Antibody variants against ribonuclease P protein

The target is the ribonuclease P protein component from Myxococcota.

Target sequence: MRLRRRGEFLAVQGGGTKLHGRHILAIAQRQAEPGPRGRLGLTVTKKVGNAVVRNRIKRLLREWLRLHGWVPTGWDVVLVAKDSAARQLHPDDFATDLTRILRQLT

Starting antibody Fv: VH: EVKLEESGGGLVQPGGSMKLSCAASGFTLSSYSMNWVRQSPEKGLEWVAEIGRSGNGGAIYYAESVKERFTILRDDSKSSVYLQMNSLRAEDTGIYYCSRQMPNRGLTSFGPFDVWGAGTTVTVSS VL: DIQMTQSPTSLSASVGETVTITCRTSENIYGSLTWYQQKQGKSPQVLVYNTNKLEDGVPSRFSGSGSGTQYSLKINSLQPEDFGTYYCQHKDLYSATFGGGTKLEIK

All structures and binding outcomes here come from computed models of the complex, and none is measured.

Problem 1. With each chain numbered sequentially, H: and L: marking the antibody's heavy and light chains, and target residues unprefixed, what does L:E27A in CDR-L1 do?

Solution. Predicted affinity falls, so the starting design remains the parent sequence, the best so far and the basis for the next round. L:E27 forms a salt bridge with target K82. The variant cannot be placed reliably on the target, but alanine has no charge to offer the lysine, which probably explains the loss.

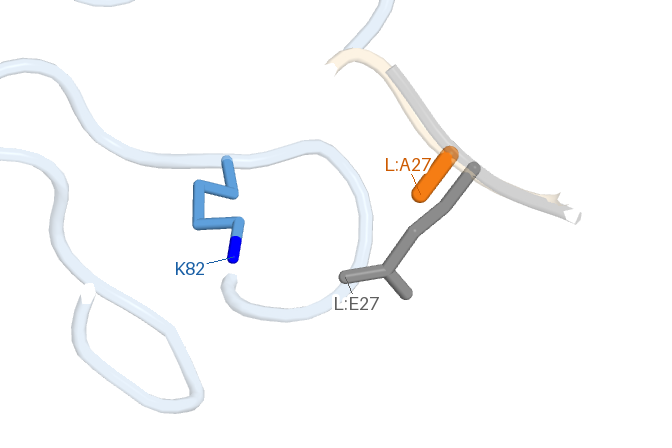
L:E27A is shown near target K82, with the old side chain gray, the new one orange and target residues blue. Here and below, any dashes link polar atoms that lie close in one sampled model; the text follows the consensus of the predictions, so the two can differ.

Problem 2. How does L:Y94D in CDR-L3 compare with the parent sequence?

Solution. It scores far below and is dropped. L:Y94 lies against target G21, R22, T96 and R100 and hydrogen bonds to both the backbone and side chain of D97. No dependable pose emerges for the variant. Aspartate presumably gives up the ring's broad packing while bringing a negative charge toward D97.

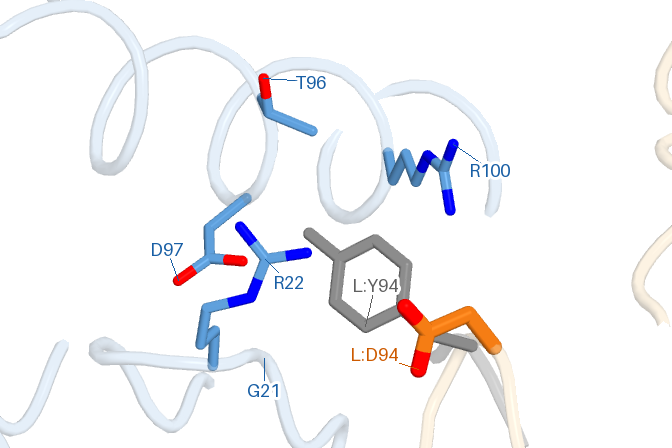
L:Y94D is shown with target G21, R22, T96, D97 and R100.

Problem 3. What follows from L:Y30T in CDR-L1?

Solution. Predicted affinity falls sharply, and the tyrosine stays. L:Y30 makes a backbone hydrogen bond to target K18 and rests against H20 and L25. The variant's binding geometry is uncertain, but a short, branched threonine seems unlikely to cover the same surface as an aromatic ring.

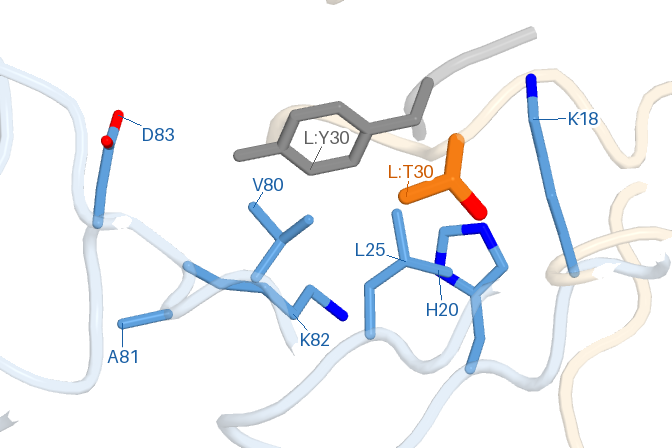
L:Y30T is shown with target K18, H20, L25 and K82.

Problem 4. And what of L:Y30F at the same position?

Solution. This scores below the parent sequence, though by less than threonine, and is set aside. Phenylalanine retains the ring that meets target H20 and L25, which may account for the milder loss. Only the hydroxyl is removed, and without a trustworthy pose the contacts do not explain its cost.

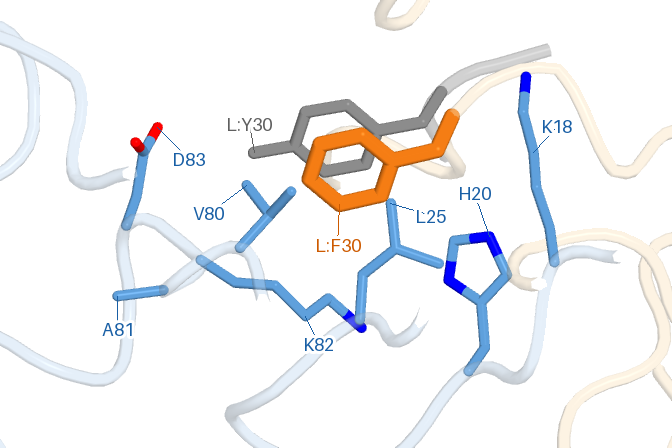
L:Y30F is shown with target K18, H20, L25 and K82.

Problem 5. This round combines H:S109T in CDR-H3 with L:E27S in CDR-L1. What happens?

Solution. Predicted affinity falls, and neither replacement is kept. H:S109 has no consistent contact with the target, whereas L:E27 pairs with K82. The new contacts are unresolved. Losing that salt bridge would fit round 1, although the added methyl group at H:109 could also contribute.

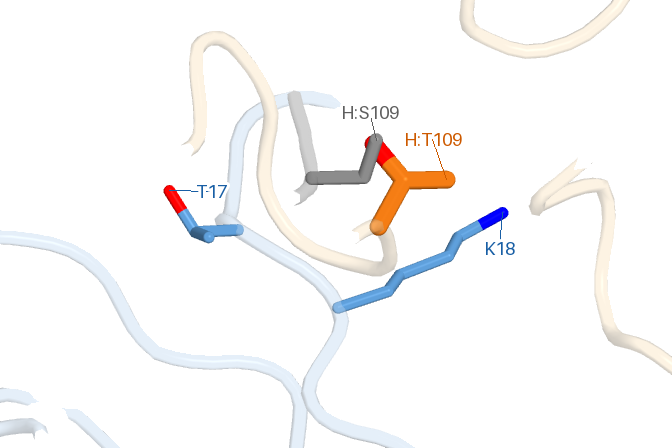
H:S109T is shown near target T17 and K18.

Problem 6. How do the adjacent CDR-L3 replacements L:D92Q and L:L93W fare together?

Solution. The pair scores far below the parent sequence and is discarded. Both original residues touch target H20, and L:L93 also bonds to it backbone to backbone while contacting G21 and I101. The models do not settle on a pose for the variant. Two larger side chains may disturb this close fit, but their effects cannot be separated here.

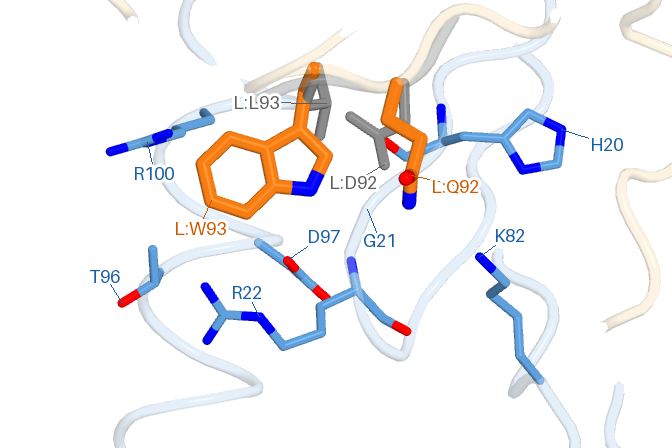
L:D92Q and L:L93W are shown with target H20, G21, R22 and R100.

Problem 7. What is the effect of reversing a charge in CDR-H3 with H:R105E?

Solution. Predicted affinity rises, and this variant becomes the parent sequence. The arginine has no steady partner, while the glutamate rests against target T17. The target is rich in basic residues, including nearby R30, so exchanging a positive charge for a negative one plausibly helps the loop approach.

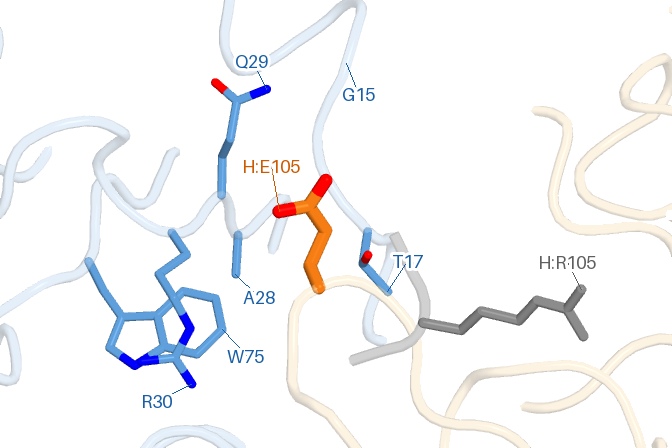
H:R105E is shown with target T17, A28, R30 and W75.

Problem 8. One residue along in CDR-H3, what does H:G106S do?

Solution. There is a large fall in predicted affinity, so glycine is retained. H:G106 only grazes target R30, and the serine variant has no reliable placement. So faint a contact hardly explains the loss. The loop may need glycine's small size or its unusual freedom of backbone angles.

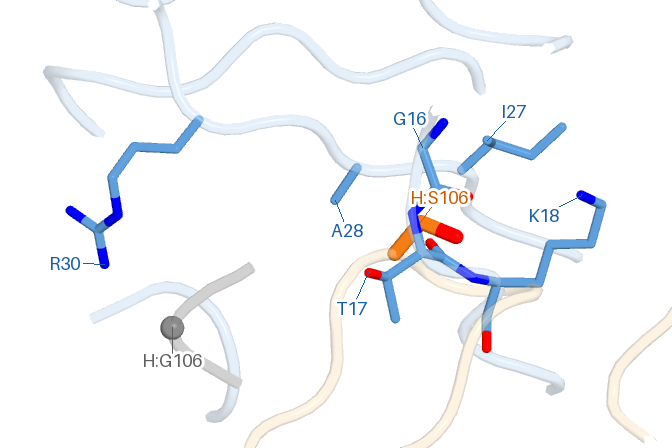
H:G106S is shown with target T17, K18, A28 and R30.

Problem 9. How does H:F110D, which exchanges an aromatic ring for an acid in CDR-H3, compare?

Solution. It scores far above the parent sequence and is carried forward alongside H:R105E. Phenylalanine contacts target L19 and Q104, whereas aspartate sits against H20. Elsewhere, H:T108 gains a backbone hydrogen bond to Q104, while L:I29 loses its backbone bond to H20 and L:L93 loses contact with G21. A smaller, acidic residue may let the loop reseat on this basic target, though these mixed changes do not fully explain so large a gain.

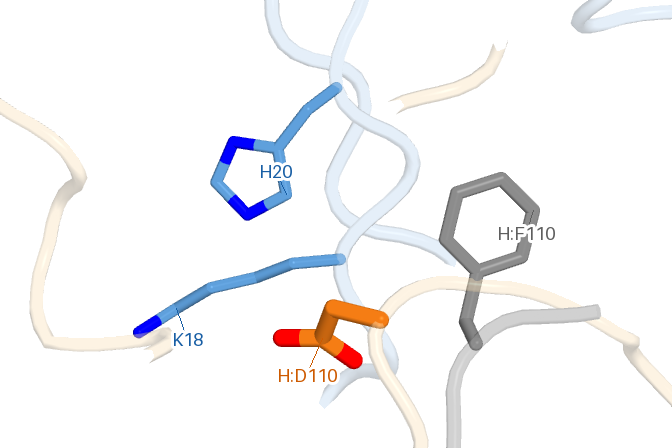
H:F110D is shown with target K18 and H20.

Problem 10. What results from H:T108I in CDR-H3 together with L:Y94R in CDR-L3?

Solution. Predicted affinity falls steeply, leaving the parent sequence unchanged. H:T108 makes its backbone bond to target Q104, and L:Y94 bonds to D97 amid G21, R22, T96 and R100. The variant's contacts cannot be established. Arginine could in principle pair with D97, but it lacks the ring and may be repelled by R22 and R100. The isoleucine may share the blame.

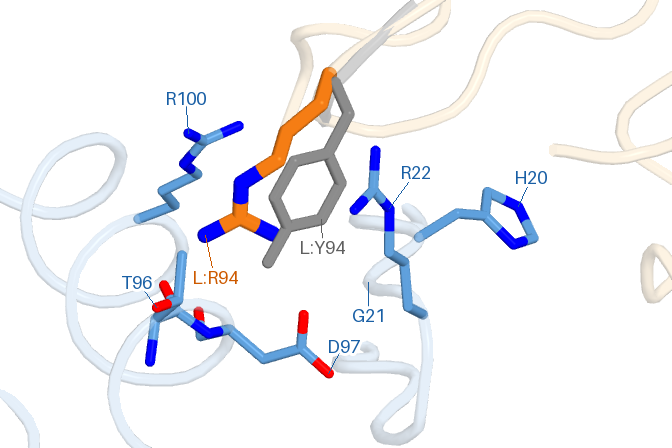
L:Y94R is shown with target G21, R22, T96, D97 and R100.

Problem 11. Where does the CDR-L3 combination of L:L93G and L:Y94F rank?

Solution. It scores far below the parent sequence and is not kept. L:L93 now nestles against target L19, H20, R100 and I101, with backbone hydrogen bonds to H20 and R100. No convincing pose is found for the variant. Glycine removes the packing side chain and phenylalanine removes the hydroxyl available to D97, so either or both could be responsible.

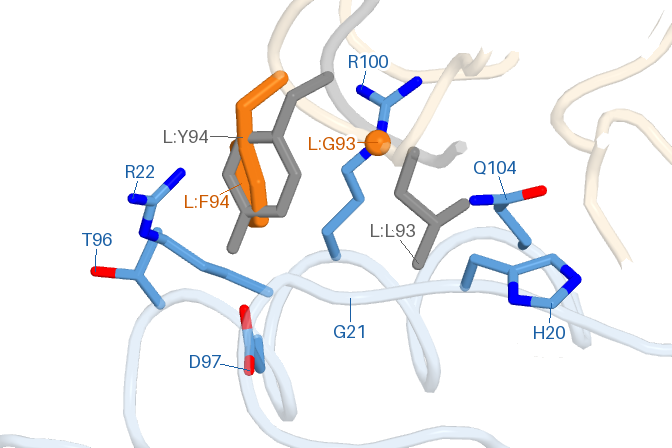
L:L93G and L:Y94F are shown with target H20, R22, D97 and R100.

Problem 12. What does H:L107N in CDR-H3 do?

Solution. Predicted affinity falls, and leucine stays. H:L107 contacts target T17, L19, W75, Q104 and L105, while asparagine merely brushes Q104. A polar amide is probably a poor match for this largely hydrophobic patch. The hydrogen bonds from H:N104 to T17 and H:T108 to Q104 also disappear, as does the contact between H:D110 and H20. A new salt bridge from L:D92 to R22 evidently does not compensate.

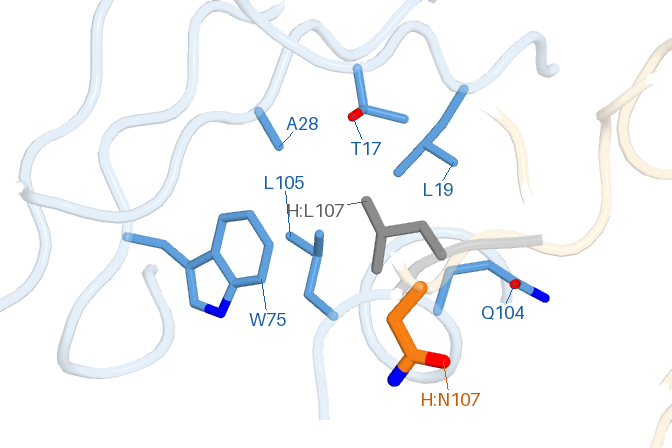
H:L107N is shown with target T17, L19, W75, Q104 and L105.

Problem 13. How does L:L93W in CDR-L3 fare on its own?

Solution. The variant scores far below the parent sequence and is rejected. Tryptophan keeps leucine's packing partners and the backbone bond with target H20, and also reaches G21, D97 and Q104. However, the backbone bond to R100 goes, H:Y61 loses R100, and H:N104 loses both its bond and its packing with T17. The bulky ring appears to gain local contact by displacing other parts of the interface, which may also bear on round 6.

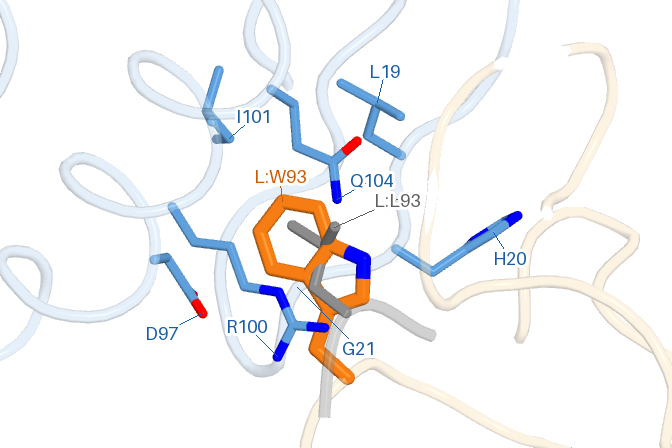
L:L93W is shown with target L19, H20, G21, D97, R100, I101 and Q104.

Problem 14. This round pairs H:G52T in CDR-H2 with L:Y30F in CDR-L1. What is the outcome?

Solution. Predicted affinity rises, and both replacements enter the parent sequence. H:G52 has no regular target contact, and threonine only just reaches Q104. L:F30 preserves the tyrosine's backbone bond to K18 and its packing with H20, L25 and K82. These small differences leave the gain unexplained. L:Y30F alone scores lower in round 4, but in a different parent sequence, so neither replacement can take sole credit.

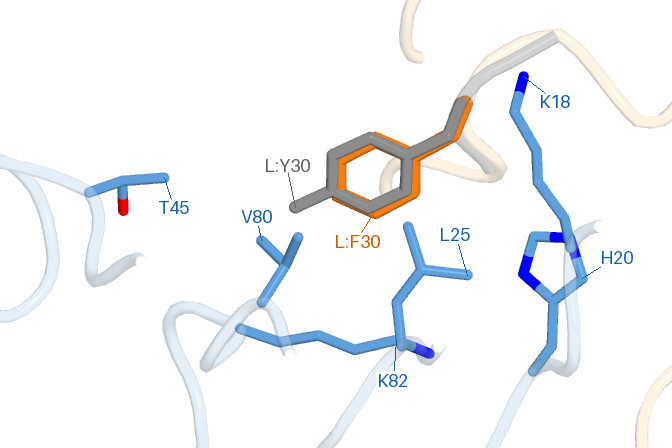
L:Y30F is shown with target K18, H20, L25 and K82.

Problem 15. What happens with L:D92N and L:Y94R together in CDR-L3?

Solution. Predicted affinity falls a long way, and the parent sequence stands. L:D92 touches target H20, while L:Y94 bonds to D97 and contacts G21, R22, T96 and R100. The variant cannot be positioned with confidence. Loss of the tyrosine is a likely cause, given rounds 2 and 10, although neutralizing L:D92 may matter too.

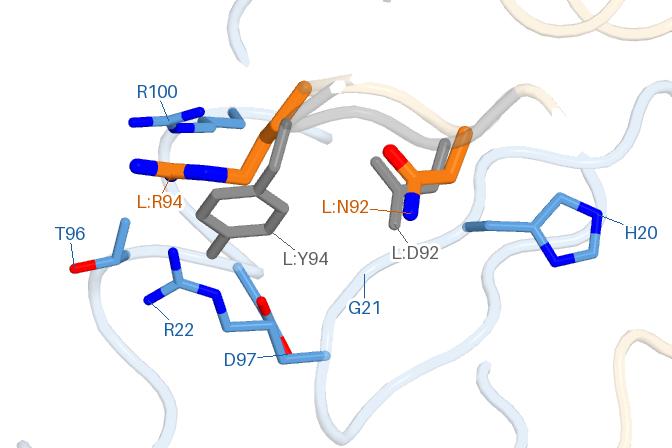
L:D92N and L:Y94R are shown with target H20, R22, D97 and R100.

The best design overall comes from round 14 and carries H:G52T, H:R105E, H:F110D and L:Y30F. It scores far above the start, and its interface is predicted with confidence.

Final sequence: VH: EVKLEESGGGLVQPGGSMKLSCAASGFTLSSYSMNWVRQSPEKGLEWVAEITRSGNGGAIYYAESVKERFTILRDDSKSSVYLQMNSLRAEDTGIYYCSRQMPNEGLTSDGPFDVWGAGTTVTVSS VL: DIQMTQSPTSLSASVGETVTITCRTSENIFGSLTWYQQKQGKSPQVLVYNTNKLEDGVPSRFSGSGSGTQYSLKINSLQPEDFGTYYCQHKDLYSATFGGGTKLEIK

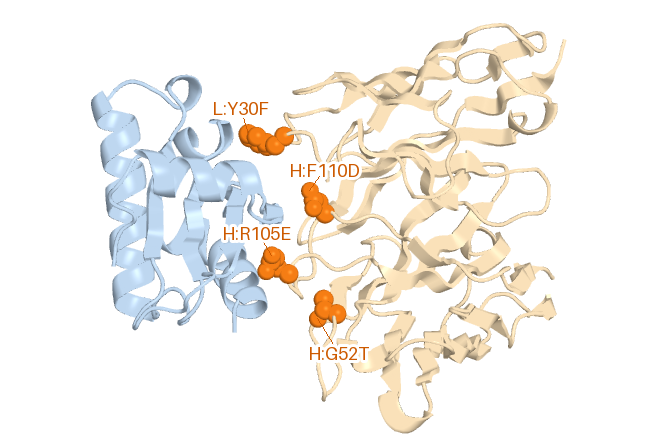
The whole final complex is shown with the target pale blue, the binder pale orange and the side chains that differ from the start as orange spheres.

On the light chain, the predictions favor a close fit around target H20, which L:F30, L:S32, L:H90, L:D92 and L:L93 all contact. They prefer an aromatic ring at L:30, a medium hydrophobic side chain such as leucine at L:93, and glutamate at L:27 to pair with K82. At L:94 they favor tyrosine, which combines broad packing with hydrogen bonds to D97. Every tested variant lacking it scores far lower.

On the heavy chain, the predictions favor leucine at H:107 against target L19, W75 and L105, glycine at H:106, and acids at H:105 and H:110. In the final model H:E105 forms a salt bridge and a backbone hydrogen bond with R30, while the benefit of H:D110 may be indirect. Hydrogen bonds from H:N104 to T17 and H:T108 to Q104 accompany these, and H:A59 and framework H:Y61 rest against R103 and R100, respectively.

The changes to avoid, by these predictions, are removing the charge at L:27, the ring at L:30 or the tyrosine at L:94, putting a polar amide at H:107, and enlarging H:106 to serine or L:93 to tryptophan, even though that tryptophan touches more of the target.